The starting design is an antibody Fv that sits across a largely helical face of its target, 2,4-dihydroxyhept-2-ene-1,7-dioic acid aldolase from Planktotalea frisia. None of these binders has been made or tested, and all structures and outcomes are computed.

Target sequence: MKAIASFPTHSANRYLAQLCDHFGRKIKAEHGDAKGSIEFSFGRCQLTASDSDLEILAQADDQTRLDQVIGILTSHLERFAFRENPFLDWQKIETNQPT

Starting design: VH: DVQLQQSGAELVRPGASVKLSCKASGYTLTKYFYHWVKQTPVHGLEWIGAINLLRGTTAYSQKFKGKATKTADKSSSTAYMELRSLTSEDSAVYYCTIEPQGELYLAYWGQGTLVTVSS VL: DIVMTQSPKSMSMSVGERVTLSCKASENIIFMESWYQQKPEQSPKLLIYGADTRFTGVPDRFTGSGSATDFTLTLSSVQAEDLADYYCGQSLTKPFTFGAGTKLELK

Computed backbone of the complex, before any changes:
């Protein structure tokens, strides 16, 4: 199961690095070249930064675990982006979509 | 260290409102989220909510929506919390506590304000 | 809401004894767990954050450990000034929640 969100910001790569460095203290996380990944025991995410946007893709095996990944990322971004008003509009991605 | 000074104890009647204050030592407007925590013997520590004084943005525990309203005075860097329609269930010690931005913990706590609701 | 369950509810100890307090979360909170000390007539004070990091000024005899759902606070040698209530809490998601506390008493 997957969900995606975007956060318009000119500080995208900074927040990407903050998220990856924060979790990387105790779990597998890495970043470079404006991309990052975090591997939770219950799911994972991929982060992509542009000059004007932070994109986050969350993945997990079921809805409960996906909601955990989403909640963690949202709560941390809100607390790192103290001087902004971050809003993550998470959209579910259909897992059975035909190509 | 940051010192948090809360307003004094309140003795109030049921149905009234009370407004509590919390002021940190030094300049804190851009450094901390301000949180409020209720303590009773029966329920222990309960998080009420938080406010970002710089942005004016708030968060509330669902349990305290409609009961508590958080406001701020940016010029004095003072956080306020109003409790309305008081009942005996609102009798408690109310703590102000601050979370350093980017640190994700409740670092410093005020001395607490005792609110007693009696008929 | 994430439920934080502490055990034991209370214990009586002699000075110099080793104490271990338990805190369990109803969901995986990774390492977003903290410990607080509250002495009689005082406000809570932060001891441990991030599961295992001592806050400024906290004596080395306090050690936090654990991850995911199971956390402990260990006091290697209890002192008379350690008589207090001890609370764990989580700051991963709102609402932030606390355990019911463990009362540490000296015999």

Binder residues are marked HC (heavy chain) or LC (light chain), and unmarked residues belong to the target. Numbering is sequential along each chain.

Both chains meet at target R79, which forms a salt bridge with HC E99, makes a backbone hydrogen bond with LC S91, and lies against HC F33, HC L104 and LC F96. To one side, heavy-chain loops gather around F82 and R83. To the other, CDR-L1 covers H22, F23, F40 and F42. Further salt bridges join LC D52 to K26 and LC K94 to E78. Each design is compared with the parent sequence, the best one up to that point.

## Design 1: HC L104F

With HC L104F, the design ranks about level with the parent sequence. In this CDR-H3 position, phenylalanine rests against H22, H76, R79 and F80, just as leucine does. The site seems to have room for a ring without rewarding it, so leucine stays.

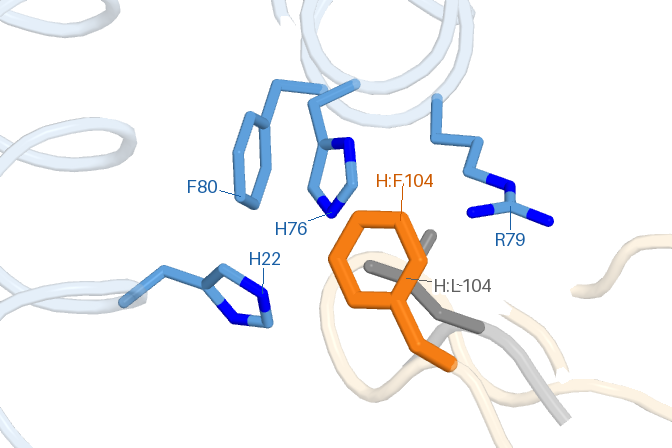
HC L104F beside H22, H76, R79 and F80, with the old side chain gray, the new one orange and target residues blue. Only one of the repeated predictions is pictured each time, with dashes for its possible hydrogen bonds; the text follows the consensus of the predictions, so the two can differ.

## Design 2: LC F31L

LC F31L ranks far worse. The original CDR-L1 phenylalanine lies against H22, F23 and K26, whereas the mutant cannot be placed reliably on the target. Leucine is also hydrophobic, which suggests that this patch needs the breadth or flatness of the ring.

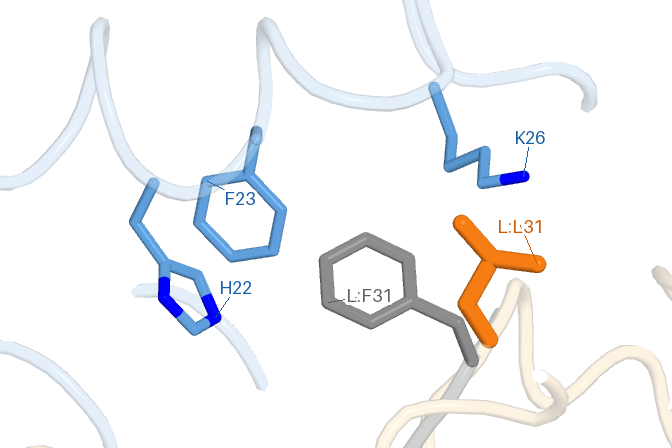
LC F31L with target H22, F23 and K26.

## Design 3: HC G102P, HC L104V, LC F31H

Combining HC G102P, HC L104V and LC F31H gives a far worse rank and no dependable binding pose. Proline constrains CDR-H3 where glycine only grazes R79 and F80, valine shortens the side chain reaching H22 and H76, and histidine puts a polar ring beside F23. Any of these could be responsible, and none is kept.

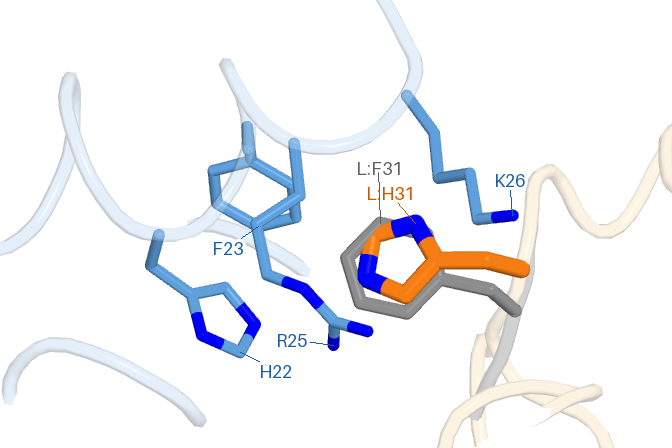
LC F31H with target H22, F23, R25 and K26.

## Design 4: HC T30L, HC F33S, LC I30W

This design carries HC T30L, HC F33S and LC I30W, and it ranks far worse. In the parent sequence, HC T30 touches R83, HC F33 covers R79 and F82, and LC I30 nestles among F23, F40 and F42. The mutant's placement is uncertain, but losing a ring in CDR-H1 and crowding CDR-L1 are both plausible costs.

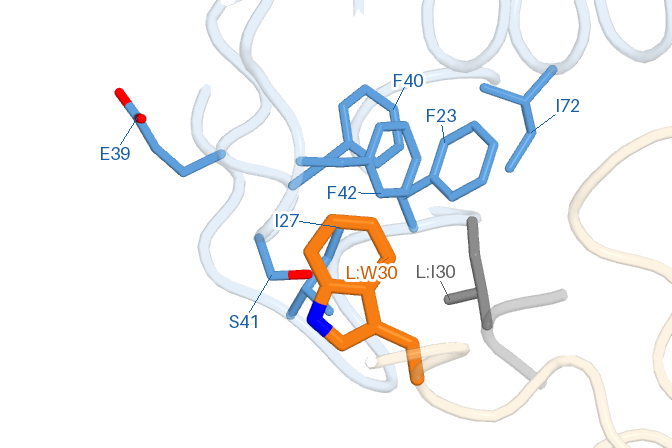
LC I30W facing target F23, F40, F42 and their neighbors.

## Design 5: LC T93V

LC T93V ranks far better and becomes the parent sequence. The CDR-L3 threonine has no consistent partner, while valine settles against I72. Replacing a hydroxyl with a methyl keeps the branched shape and probably suits this nonpolar spot on the helix. Hydrogen bonds also appear elsewhere, from LC E27 to Q68 and from the HC L104 backbone to R79, so the whole Fv may seat more snugly.

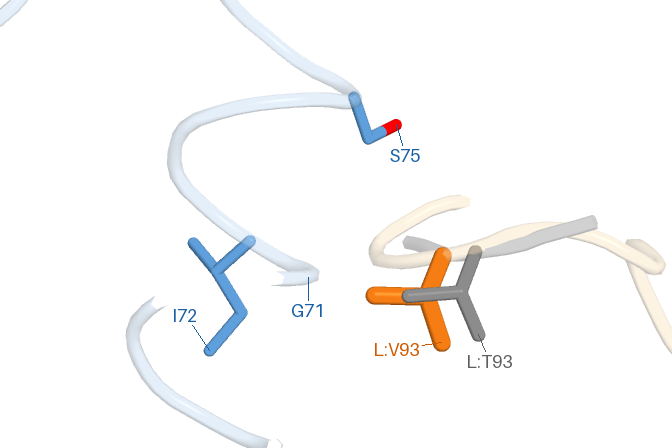
LC T93V with target G71, I72 and S75.

## Design 6: HC F33N

After HC F33N, the design ranks far worse. Asparagine still touches F82 but gives up the ring's contact with R79. The surroundings shift too: HC L54 and HC Q101 leave F82, HC A50 meets it, and the hydrogen bond to its backbone passes from HC N52 to HC T57. These replacements apparently cannot make up for a ring spanning R79 and F82.

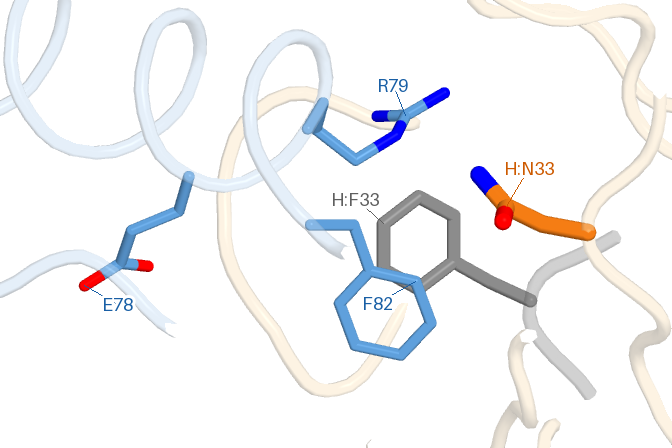
HC F33N with target E78, R79 and F82.

## Design 7: HC L54K, HC E99P, LC S91G

Together, HC L54K, HC E99P and LC S91G rank far worse, and no trustworthy pose emerges. Lysine brings charge to where leucine lies against F82 and the positive R83. Proline removes the acid that pairs with R79, and glycine may loosen the backbone bonded to that same arginine. Their separate costs are unknown.

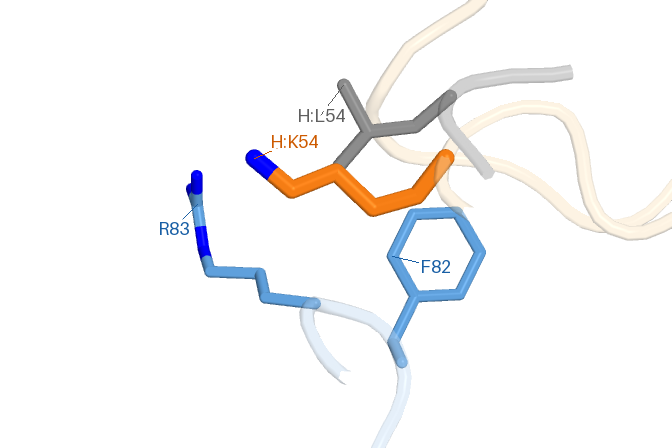
HC L54K near target F82 and R83, with the variant laid onto the earlier design's pose.

## Design 8: HC F33G, LC I30A

Pairing HC F33G with LC I30A also ranks far worse. Glycine deletes the ring over R79 and F82, while alanine trims the side chain that reaches F23, F40 and F42. The complex is no longer predicted with confidence, possibly because both chains lose hydrophobic surface at once.

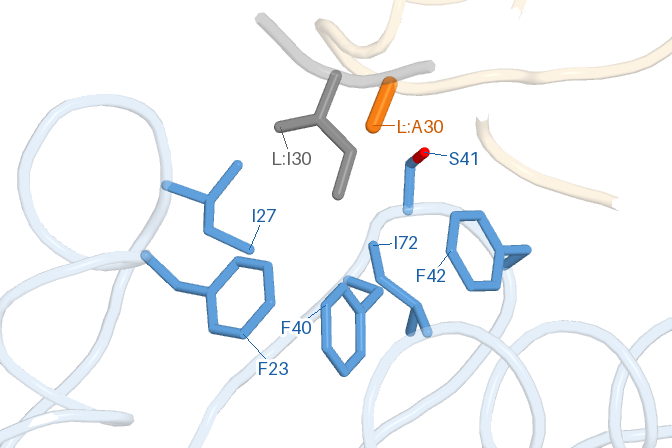
LC I30A with target F23, F40, F42 and nearby residues.

## Design 9: HC Q101K, LC N28S, LC I30W

The set HC Q101K, LC N28S and LC I30W ranks far worse, leaving the binding pose unresolved. It alters a glutamine resting on F82, an asparagine hydrogen-bonded to S41, and the isoleucine in the aromatic patch. Tryptophan may be too bulky there, although here, as in design 4, its effect is mixed with others.

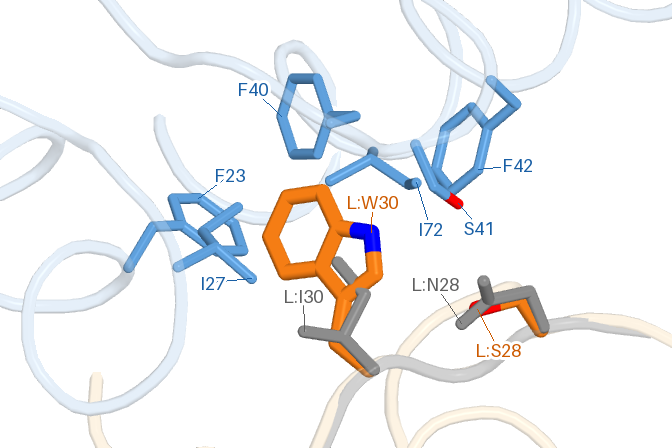
LC I30W and LC N28S near target F23, F40, S41 and F42, overlaid on the earlier design's pose.

## Design 10: HC L54W, HC G102N

HC L54W with HC G102N leaves the rank essentially unchanged. Tryptophan keeps leucine's CDR-H2 contacts with F82 and R83, and asparagine hydrogen-bonds to Q18 while leaning on F80. Elsewhere, HC K31 reaches F82, but LC T53 loses its hydrogen bond to R25. Gains and losses may cancel, and neither mutation is carried forward.

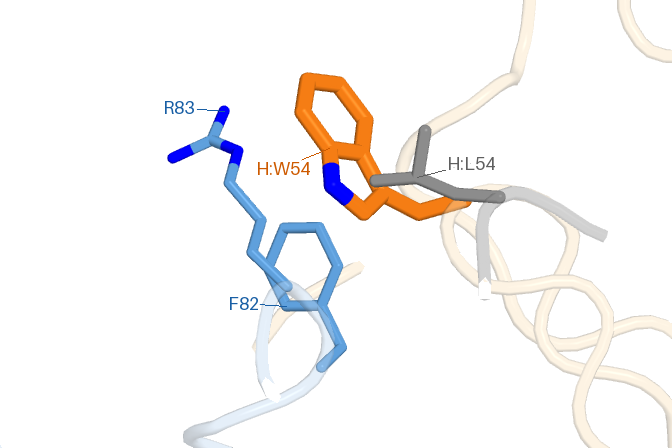
HC L54W with target F82 and R83.

## Design 11: LC T53K, LC S91T

With LC T53K and LC S91T, the design ranks better, and both enter the parent sequence. In CDR-L2, lysine trades threonine's hydrogen bond to R25 for packing against it, which brings like charges close. In CDR-L3, the new threonine retains serine's backbone bond to R79. These contacts do not explain the gain, and neither mutation can be credited alone.

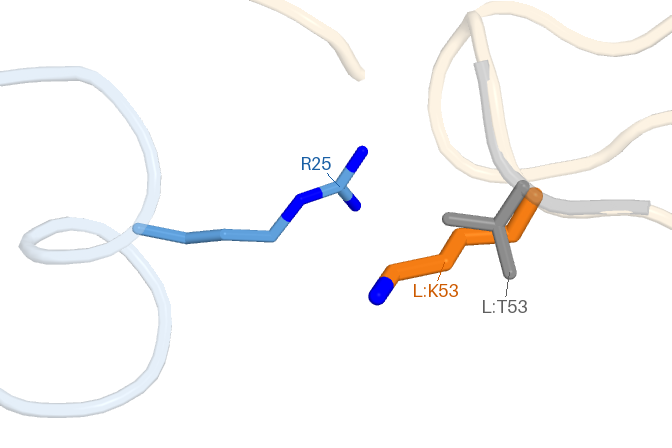
LC T53K beside target R25.

## Design 12: HC F33G, LC T91E

HC F33G plus LC T91E ranks worse. Glycine loses R79 and only brushes F82. Glutamate keeps the backbone bond to R79 but forms no salt bridge with it. The HC L104 backbone bond to R79 and the LC L92 contact with H76 also disappear. The missing ring is a likely contributor, given design 6.

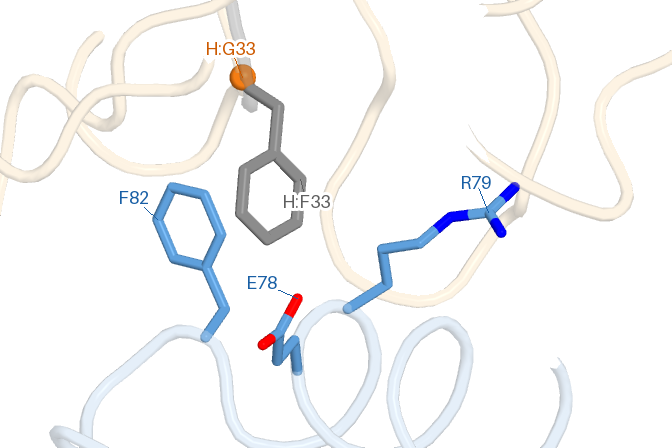
HC F33G with target E78, R79 and F82.

## Design 13: HC T57V, LC F96L

Introducing HC T57V and LC F96L makes the rank far worse. The CDR-H2 threonine rests on N85, which valine hardly reaches. In CDR-L3, phenylalanine lies against R79, while leucine finds no lasting contact. Again HC L104 loses its bond to R79 and LC L92 leaves H76. A looser enclosure around the arginine may be the main cost, though the mutations are not tested separately.

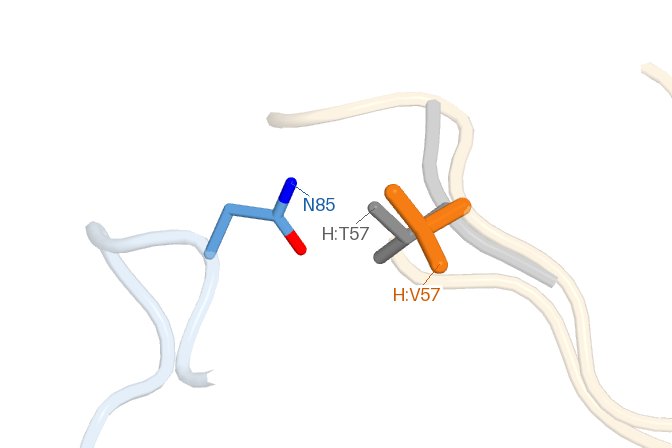
HC T57V beside target N85.

## Design 14: HC G102S, HC L104M, LC L92K

A design with HC G102S, HC L104M and LC L92K ranks far worse and yields no reliable pose. Serine and methionine alter CDR-H3 next to R79 and F80, while lysine replaces a leucine lying on I72 and H76. Burying a charge there could be costly, but the heavy-chain changes may matter too.

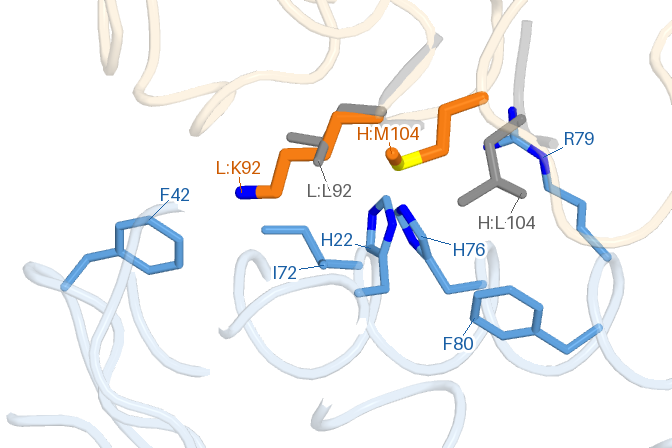
HC L104M and LC L92K near target H22, I72, H76, R79 and F80, placed on the earlier design's pose.

## Design 15: LC L92F

On its own, LC L92F ranks far worse. Phenylalanine preserves leucine's contacts with I72 and H76 and its backbone bond to S75, and LC I30 even gains a contact with I27. Nothing in these contacts accounts for the drop, though the larger, rigid ring may fit with strain.

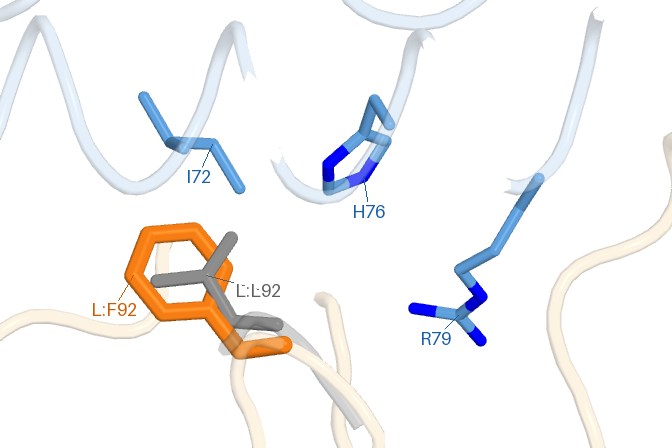
LC L92F with target I72, H76 and R79.

## Design 16: HC R55T, HC L104F, LC M32E

HC R55T, HC L104F and LC M32E together rank better, and all are carried forward. Where the CDR-L1 methionine simply touches H22, glutamate hydrogen-bonds to H22 and H76, a natural pairing of carboxylate and histidines. Threonine keeps the CDR-H2 contact with R83 while removing a positive charge beside it.

Phenylalanine adds H76 to the residues leucine touches in this parent sequence, but loses the backbone bond to R79. The LC L92 backbone now bonds to R79, and HC Q101 to the backbone of F80. Since HC L104F is neutral in design 1, the glutamate is an appealing explanation, but no variant isolates it.

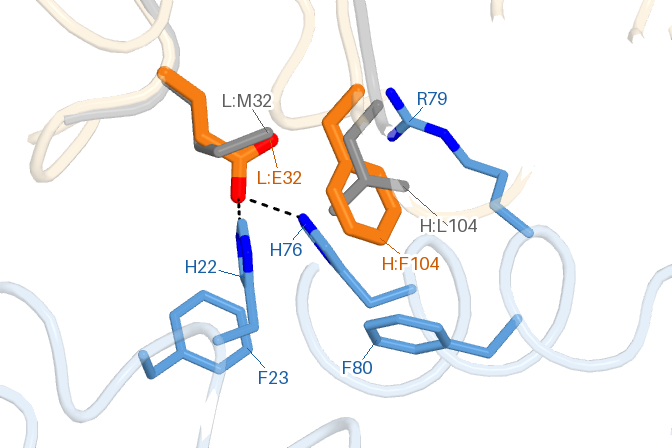
HC L104F and LC M32E with target H22, F23, H76, R79 and F80.

## Design 17: LC K94R

LC K94R ranks about the same as the parent sequence. Lysine and arginine both form a salt bridge from CDR-L3 to E78, suggesting that the charge matters more than the group carrying it. Lysine stays.

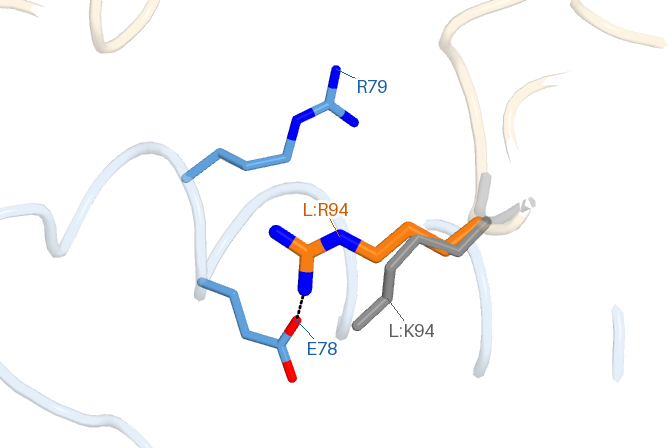
LC K94R with target E78 and R79.

## The final design and what the target favors

Design 16 is the best overall. It ranks far better than the start and has a confidently predicted interface, carrying HC R55T, HC L104F, LC M32E, LC T53K, LC S91T and LC T93V.

Final sequence: VH: DVQLQQSGAELVRPGASVKLSCKASGYTLTKYFYHWVKQTPVHGLEWIGAINLLTGTTAYSQKFKGKATKTADKSSSTAYMELRSLTSEDSAVYYCTIEPQGEFYLAYWGQGTLVTVSS VL: DIVMTQSPKSMSMSVGERVTLSCKASENIIFEESWYQQKPEQSPKLLIYGADKRFTGVPDRFTGSGSATDFTLTLSSVQAEDLADYYCGQTLVKPFTFGAGTKLELK

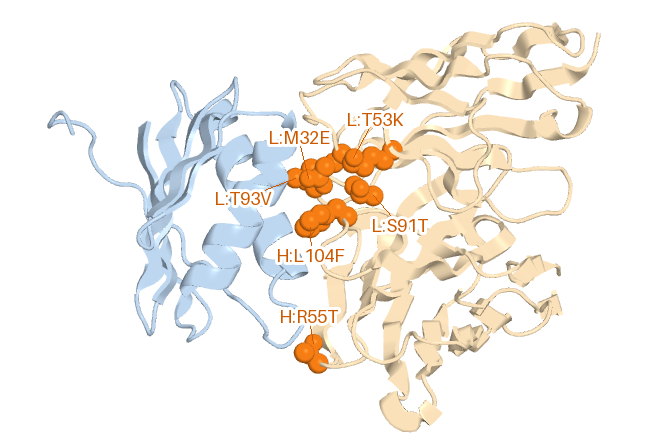
The whole final complex, with the target pale blue, the binder pale orange and side chains that differ from the start as orange spheres.

The predictions favor a binder that encloses R79, with an acid at HC 99, aromatic rings at HC 33 and LC 96, and backbone hydrogen bonds from CDR-L3. HC 104 accepts leucine or phenylalanine. Against I72, they favor branched aliphatic side chains: leucine at LC 92 and valine at LC 93, the clearest single gain. The patch around F23 is best served by phenylalanine at LC 31 and, on less direct evidence, isoleucine at LC 30.

Among polar partners, the top-ranked design offers glutamate at LC 32 to H22 and H76, aspartate at LC 52 to R25 and K26, and a positive side chain at LC 94 to E78.

For predicted affinity, avoid shrinking the rings at HC 33 or LC 31, or putting phenylalanine at LC 92. Resizing LC 30, removing the acid at HC 99, losing the ring at LC 96 and charging LC 92 also look risky, although each appears only alongside other mutations.